A site crowded with charges poses an awkward chemical problem. Each polar group that a binder covers gives up water and needs a new partner, and a side chain that attracts one neighbour may repel the next. This site on cob(I)yrinic acid a,c-diamide adenosyltransferase mixes acids, bases and aromatic rings, many of them on loops.

Target sequence: MKNGLTHIYCGDGKGKTTAATGLAVRAAGSGMKVLFSRFLKNEDSGELKILDAVEGITVLHMDKSFGFFNTLSDAEKAEAQETYARLWDTVCEKALSGEYDMLVVDEFMAAYHYGLIDHAKSLAFLEKKPKELEVVLTGRNPDEKLIGLADYVSEIRKIKHPFDREIQARRGIEY

The binder is a helical miniprotein of 80 residues, and it starts as: QRPLTEALFRALEKLAAELSDNERRDMASHLGPMTRAAERGETDEAARREFLRASGLPGSIVFTLAELQALSLMVFLFMS

Computed backbone of the complex, before any changes:
């Protein structure tokens, strides 16, 4: 019987999502069933379609596009919160079904900090998750309770960054 | 048509500083095509409309190449 562990990829550096994606692909390549969920990304660069085509990976993401959360009116924030709450509930339901060996929640931390993922519900899920379920969370600034529940906390540090005025973000690399 | 004001640039700067990583990537994904179109003397209308919609800004705003370059560098500064 295998004990599933909880991983956090955090830090100010590039690579948090890439690391979690790579782990999902490695797990799927080893015959594991992976549920991959992504929060707060409204523009798809095609990578989720590729992930969903990988045998063993199931992608679960938001179909509705909201704008940037902090630009929303109070009514729009309430709609976003309700919609993301349903996504989180679906993620948890699937993770508890026994159908998956690994859960990845990309941008968990920002969604948690925005209140789009309920604190009490998500902490309870992580505490009481299926024994064999591997859980991978990404995002900046995990709070102490989240760190305390994790088995791996990997901080990607920004050691060097090409923020020269002549270098800009490139499709497929930075976004 | 309305140019990018100092106040508007500062508002977008504050917004970008408060965005999550995925939201910053979304912002970059709009600004990139807009900048490339502007380099050709064109406007990427779909990218412009989506950027303005997502940012909660009026659809009448149009950006010069220099303004798009400034916004792109600003967003890049906040990205990992």
């Amino acid at each position: 019987m295998k004990n599933g562990l909880t991983h956090i990829y955090c830090g100010d550096g590039k690579g948090k999502t890439t690391a979690a994606t790579g782990l999902a692909v490695r797990a799927a390549g080893s015959g594991m069933k992976v549920l991959f969920s992504r929060f707060l990304k409204n523009e798809d660069s095609g990578e989720l379609k590729i992930l969903d085509a990988v045998e063993g990976i199931t992608v679960l993401h938001m179909d509705k596009s909201f704008g940037f959360f902090n630009t929303l009116s109070d009514a729009e924030k309430a709609e976003a919160q309700e919609t993301y709450a349903r996504l989180w509930d679906t993620v948890c339901e699937k993770a508890l079904s026994g159908e998956y060996d690994m859960l990845v929640v990309d941008e968990f931390m920002a969604a948690y900090h925005y209140g789009l993922i309920d604190h009490a519900k998500s902490l309870a899920f992580l505490e009481k998750k299926p024994k064999e379920l591997e859980v991978v969370l990404t995002g900046r600034n995990p709070d102490e309770k989240l760190i305390g529940l994790a088995d791996y906390v990997s901080e990607i540090r920004k050691i060097k960054h090409p923020f020269d005025r002549e270098i800009q973000a490139r499709r497929g690399i930075e976004y | 048509q309305r140019p990018l004001t100092e106040a508007l640039f500062r508002a977008l700067e504050k917004l970008a500083a408060e965005l999550s990583d995925n939201e910053r990537r979304d912002m970059a994904s709009h600004l990139g095509p807009m900048t490339r179109a502007a380099e050709r003397g064109e406007t990427d209308e779909a990218a412009r409309r989506e950027f303005l919609r997502a940012s909660g800004l009026p659809g009448s705003i149009v950006f010069t190449l220099a303004e798009l370059q400034a916004l792109s560098l600003m967003v890049f500064l906040f990205m990992s």

All structures and outcomes here are computed, and none has been checked by experiment. Each design is made from the best one so far, the parent sequence, and compared with it. Residues belong to the binder unless marked as the target's.

What does S20->E do in the loop between helices 1 and 2?

Result: It is predicted to diminish binding. Serine hydrogen bonds to target E107 and, through the backbone, to target Y114. Glutamate trades these bonds for a salt bridge with target R140 and packing against target A110 and Y114, while nearby E18 loses its backbone bond to target Y114. The new charge pair apparently does not repay the disturbance.

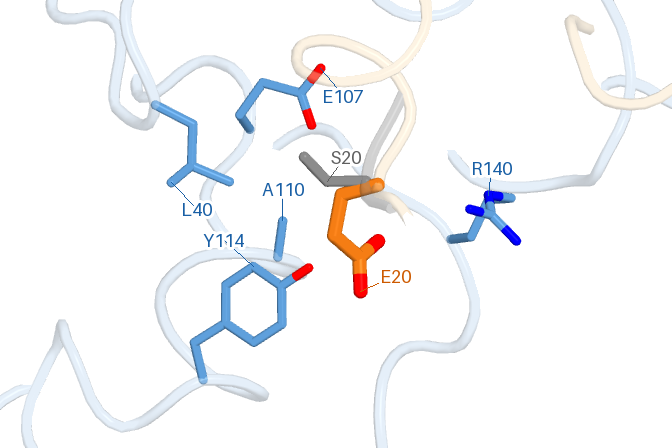
S20->E near target E107, Y114 and R140, with the old side chain gray, the new one orange and target residues blue. Dashes in these pictures mark polar contacts in a single prediction; only those that persist from model to model count as bonds in the text.

How does the opposite charge, S20->K, fare?

Result: The calculation strongly disfavors it. Lysine might seem a natural partner for target E107, but no reliable binding arrangement emerges. Its long side chain may not fit where serine sits.

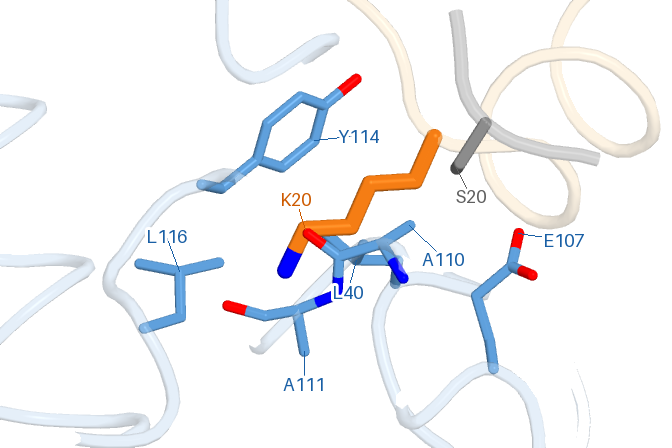
S20->K laid onto the parent's pose, near target L40, E107 and Y114.

What about a ring at the same position, S20->H?

Result: The predicted effect is negative. Histidine rests against target A110 and Y114 and hydrogen bonds to the latter, but serine's contacts with target E107 disappear. As with glutamate, E23 leaves target L40 and S80 loses its bond to target K16, suggesting that extra bulk here shifts the binder.

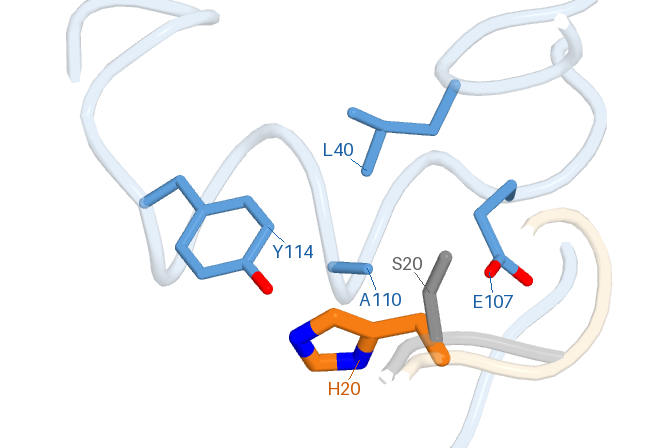
S20->H with target E107, A110 and Y114.

What happens with S20->R/S72->T, which changes both the loop and helix 4?

Result: This design comes out far behind in the prediction. The complex cannot be modelled with confidence. S72 only grazes target Q168 in the parent, so arginine is the likelier cause given the lysine result, though the replacements are not tested separately.

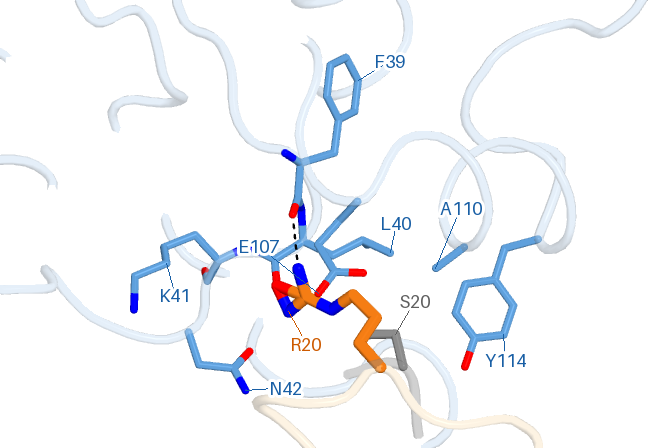
S20->R with target L40, E107 and Y114.

How do new charges on helix 2, P33->R/R36->E, affect the design?

Result: The pair is predicted to boost binding, and it enters the parent sequence. Both old residues merely brush target Y175. Now R33 forms a salt bridge with target E43, and E36 with target R171, although some packing by E23 and S55 is lost. Removing proline may also steady the helix, but neither replacement can take the credit alone.

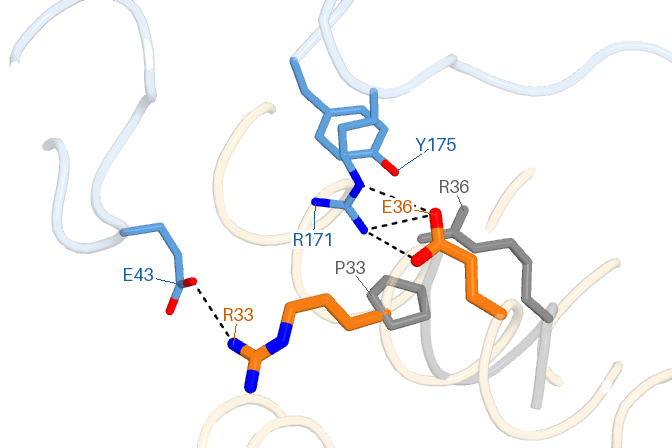
P33->R/R36->E with target E43, R171 and Y175.

What does S20->K do in this new parent?

Result: It is again predicted to be strongly deleterious. The parent's serine lies against target E107, whereas the lysine design has no dependable placement. The changes on helix 2 do not seem to make the loop more tolerant.

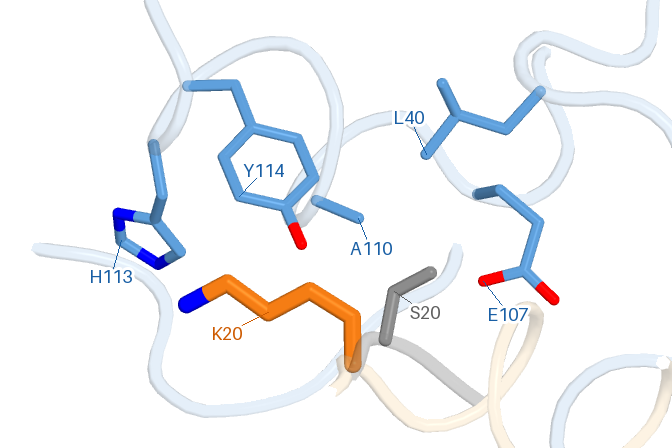
S20->K with target E107, H113 and Y114.

What follows from lengthening an amide near the start of helix 2, with N22->Q?

Result: Predicted binding diminishes sharply. N22 hydrogen bonds to target D106 and the backbone of target F39 while nestling among target L40, K41 and E107. Glutamine yields no trustworthy model, perhaps because its extra methylene pushes the amide past those partners.

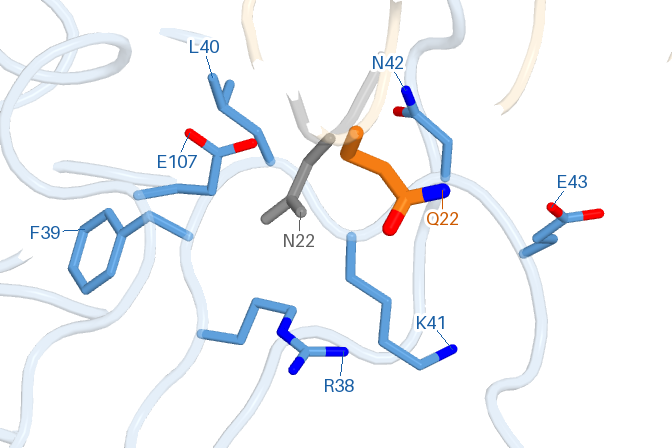
N22->Q with target F39, L40, K41 and E107.

How does H30->Y, midway along helix 2, compare?

Result: It is favored by the calculation and joins the parent sequence. Histidine touches and hydrogen bonds to target E43. Tyrosine stays against that residue, hydrogen bonds to target N42 and reaches target F68. Nearby, R25 and S29 gain packing with target K41 and E43, respectively, so the larger ring may seat this stretch of helix more closely.

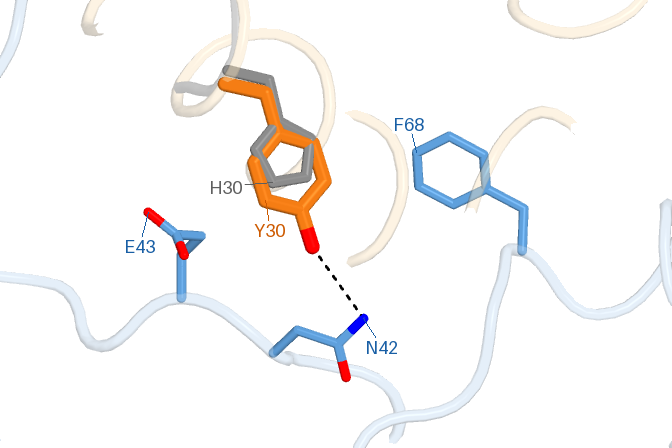
H30->Y with target N42, E43 and F68.

What is the effect of E23->L/F76->Y, on helices 2 and 4?

Result: The predicted effect is strongly negative. No convincing complex is found, leaving only the parent's contacts as a guide. Leucine cannot reproduce the hydrogen bonds from E23 to target Y114 and the backbone of target F69. Tyrosine adds a hydroxyl to a ring already surrounded by target residues, including H161, P162, F163 and I167. Either change could be responsible.

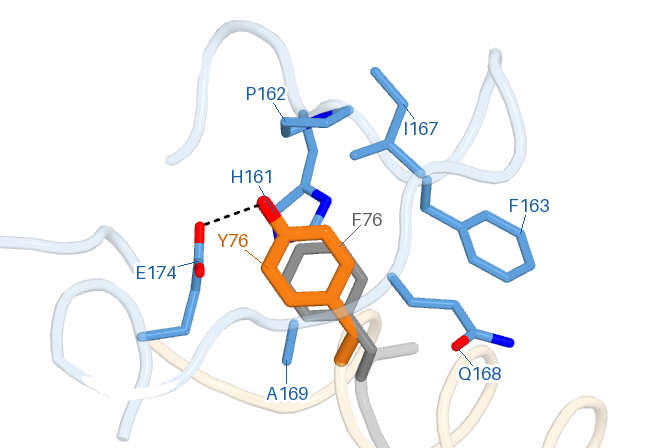
F76->Y with target H161, P162, F163 and I167.

What if position 30 carries a positive charge, through Y30->K?

Result: Lysine comes out behind in the prediction. It makes a salt bridge with target E43 but gives up tyrosine's contacts with target N42 and F68, and N22 loses its bond to target D106. A ring that spans polar and aromatic neighbours appears to suit this position better than a charge.

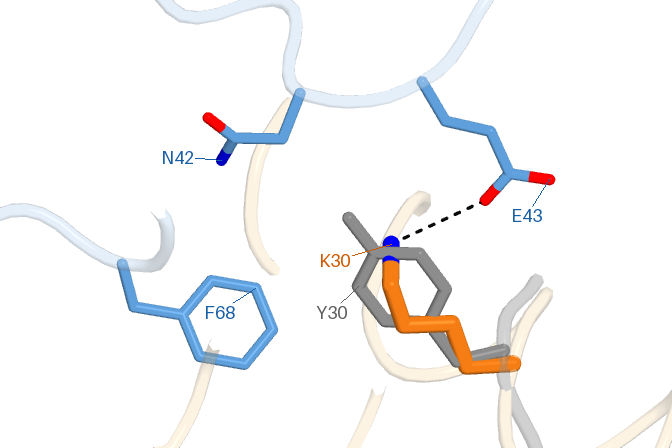
Y30->K with target N42, E43 and F68.

How does N22->Q fare with Y30 in place?

Result: The calculation again disfavors it heavily. This time there is a model to inspect: glutamine shows only a backbone hydrogen bond to target E107, without asparagine's bonds to target F39 and D106. L15 also leaves target F68 and T71. This supports the idea that side-chain length matters here.

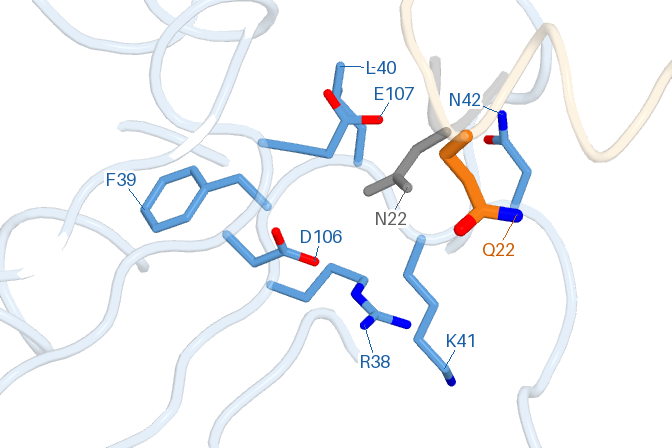
N22->Q with target F39, D106 and E107.

What comes of two smaller side chains, S20->A/E23->T?

Result: Together they are predicted to diminish binding greatly. Alanine lacks the hydroxyl that bonds to target E107. Threonine still touches target F68 but loses glutamate's hydrogen bonds to target F69 and Y114. Both losses plausibly contribute, in unknown proportions.

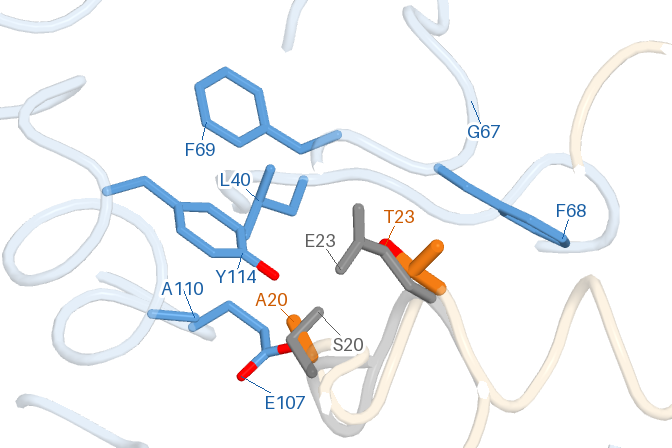
S20->A/E23->T with target F68, F69, E107 and Y114.

How does the binder's C-terminal end respond to F76->V/M79->R?

Result: The combination is predicted to be highly deleterious. Its position on the target is uncertain. Valine would probably underfill the space occupied by F76, and arginine brings a charge to where M79 lies against target A169 and E174, but their effects cannot be separated.

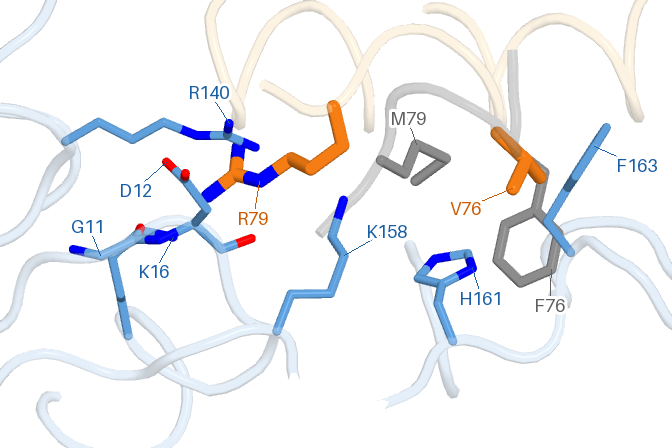
F76->V/M79->R laid onto the parent's pose, near target R140, K158, H161 and F163.

What about replacing two methionines, with M27->F/M79->N?

Result: The design falls far behind in the prediction. On helix 2, phenylalanine contacts target F68 just as M27 does. In the tail, asparagine holds no lasting contact, losing methionine's packing and its backbone bonds to target K158 and H161. N22 also loses its bond to target D106. A loosened tail or crowding at position 27 could each play a part.

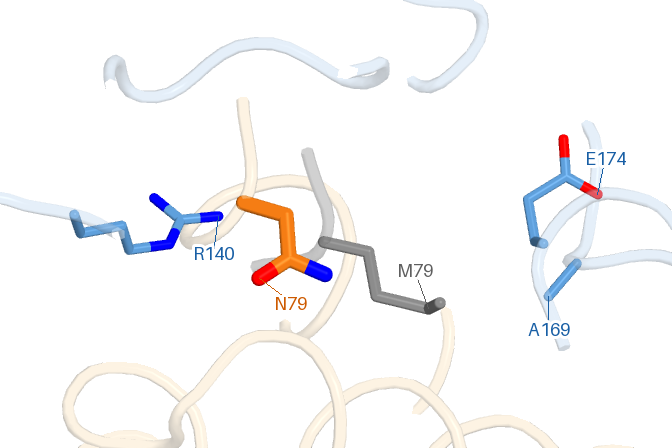
M79->N with target R140, A169 and E174.

What happens with E18->L/M79->S, in helix 1 and the tail?

Result: This pair is strongly disfavored by the calculation. Position 18, previously at the fringe, gains a backbone bond to target Y114, but S79 hardly reaches the target. L15 and N22 also lose contacts. The resemblance to the asparagine design suggests that short polar residues serve poorly at 79, although neither is tested alone.

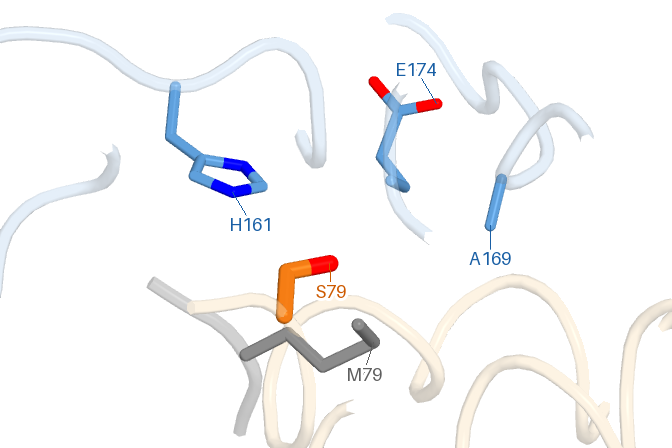
M79->S with target H161, A169 and E174.

What does L77->R do on helix 4?

Result: It is predicted to be beneficial and is carried into the parent sequence. Arginine lies against target F163, as leucine does, and makes no salt bridge. Backbone hydrogen bonds appear from S20 to target Y114, L73 to target Q168 and F78 to target R140, while S72 and M79 lose some packing. The local contact does not explain the gain, which may reflect a small shift of the binder.

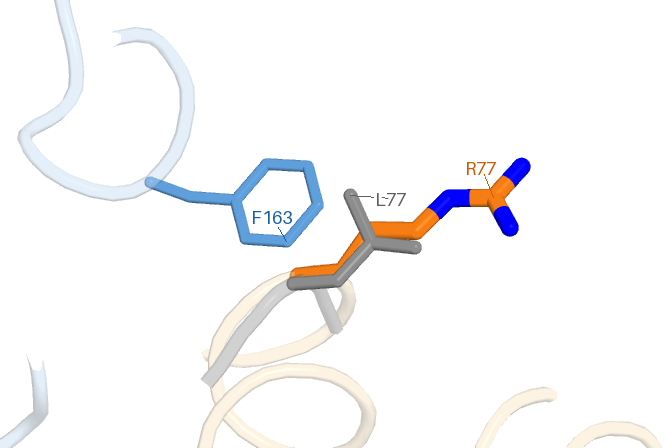
L77->R beside target F163.

How do the conservative replacements D21->N/E36->D on helix 2 compare?

Result: Their predicted effect is negative. D36 keeps the salt bridge to target R171. N21 relieves a close approach of like charges with target E107 and hydrogen bonds to target R140, but forfeits aspartate's salt bridges to target K16 and R140. That lost charge is the likelier cause, though the shorter acid at 36 may contribute.

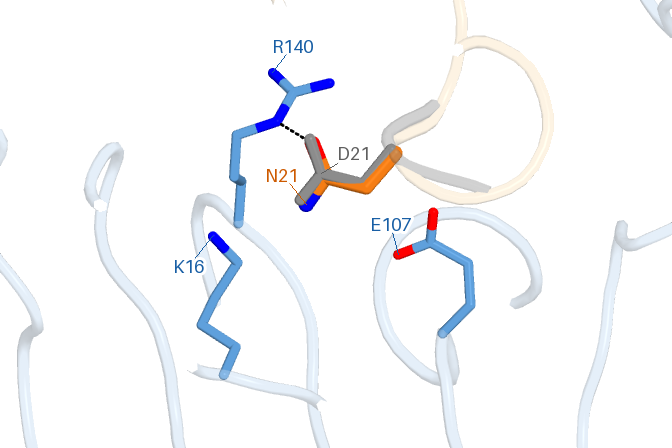
D21->N with target K16, E107 and R140.

The best design overall carries H30->Y/P33->R/R36->E/L77->R and comes out far ahead of the start in the prediction, with a confidently modelled interface.

Its sequence is: QRPLTEALFRALEKLAAELSDNERRDMASYLGRMTEAAERGETDEAARREFLRASGLPGSIVFTLAELQALSLMVFRFMS

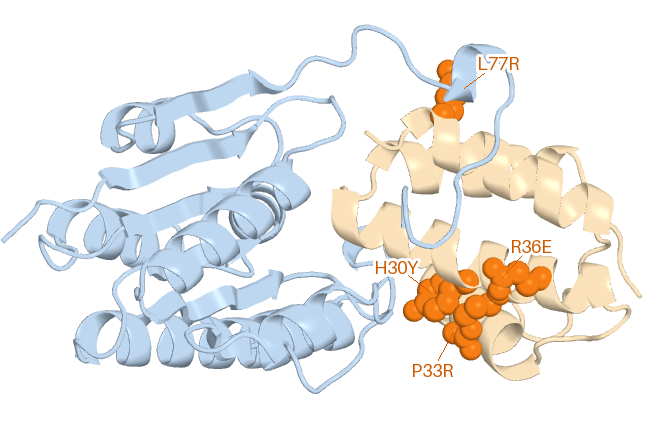
The whole final complex, with the target pale blue, the binder pale orange and side chains that differ from the start as orange spheres.

What the predictions favor against this target is, first, a closely fitted polar segment at binder positions 20 to 23. That means a small serine at 20 for target E107, an aspartate at 21 for target K16 and R140, an asparagine at 22 for target F39 and D106, and a glutamate at 23 for target F69 and Y114. The evidence is firmest at 20 and 22, where replacements are tested singly.

Around this segment, the favored design covers target F68 with L15, L19, M27 and an aromatic Y30, and pairs a base at 33 and an acid at 36 with target E43 and R171. A second patch rests on the ring of F76 and the long nonpolar chain of M79, both judged only from paired replacements, with arginine preferred to leucine at 77.

The calculations argue against larger residues at 20, especially basic ones, against a longer amide at 22, and probably against short polar residues at 79. They also caution against adding a salt bridge at the expense of existing hydrogen bonds and packing. The new charge pairs that they favor come from positions that previously had little contact to lose.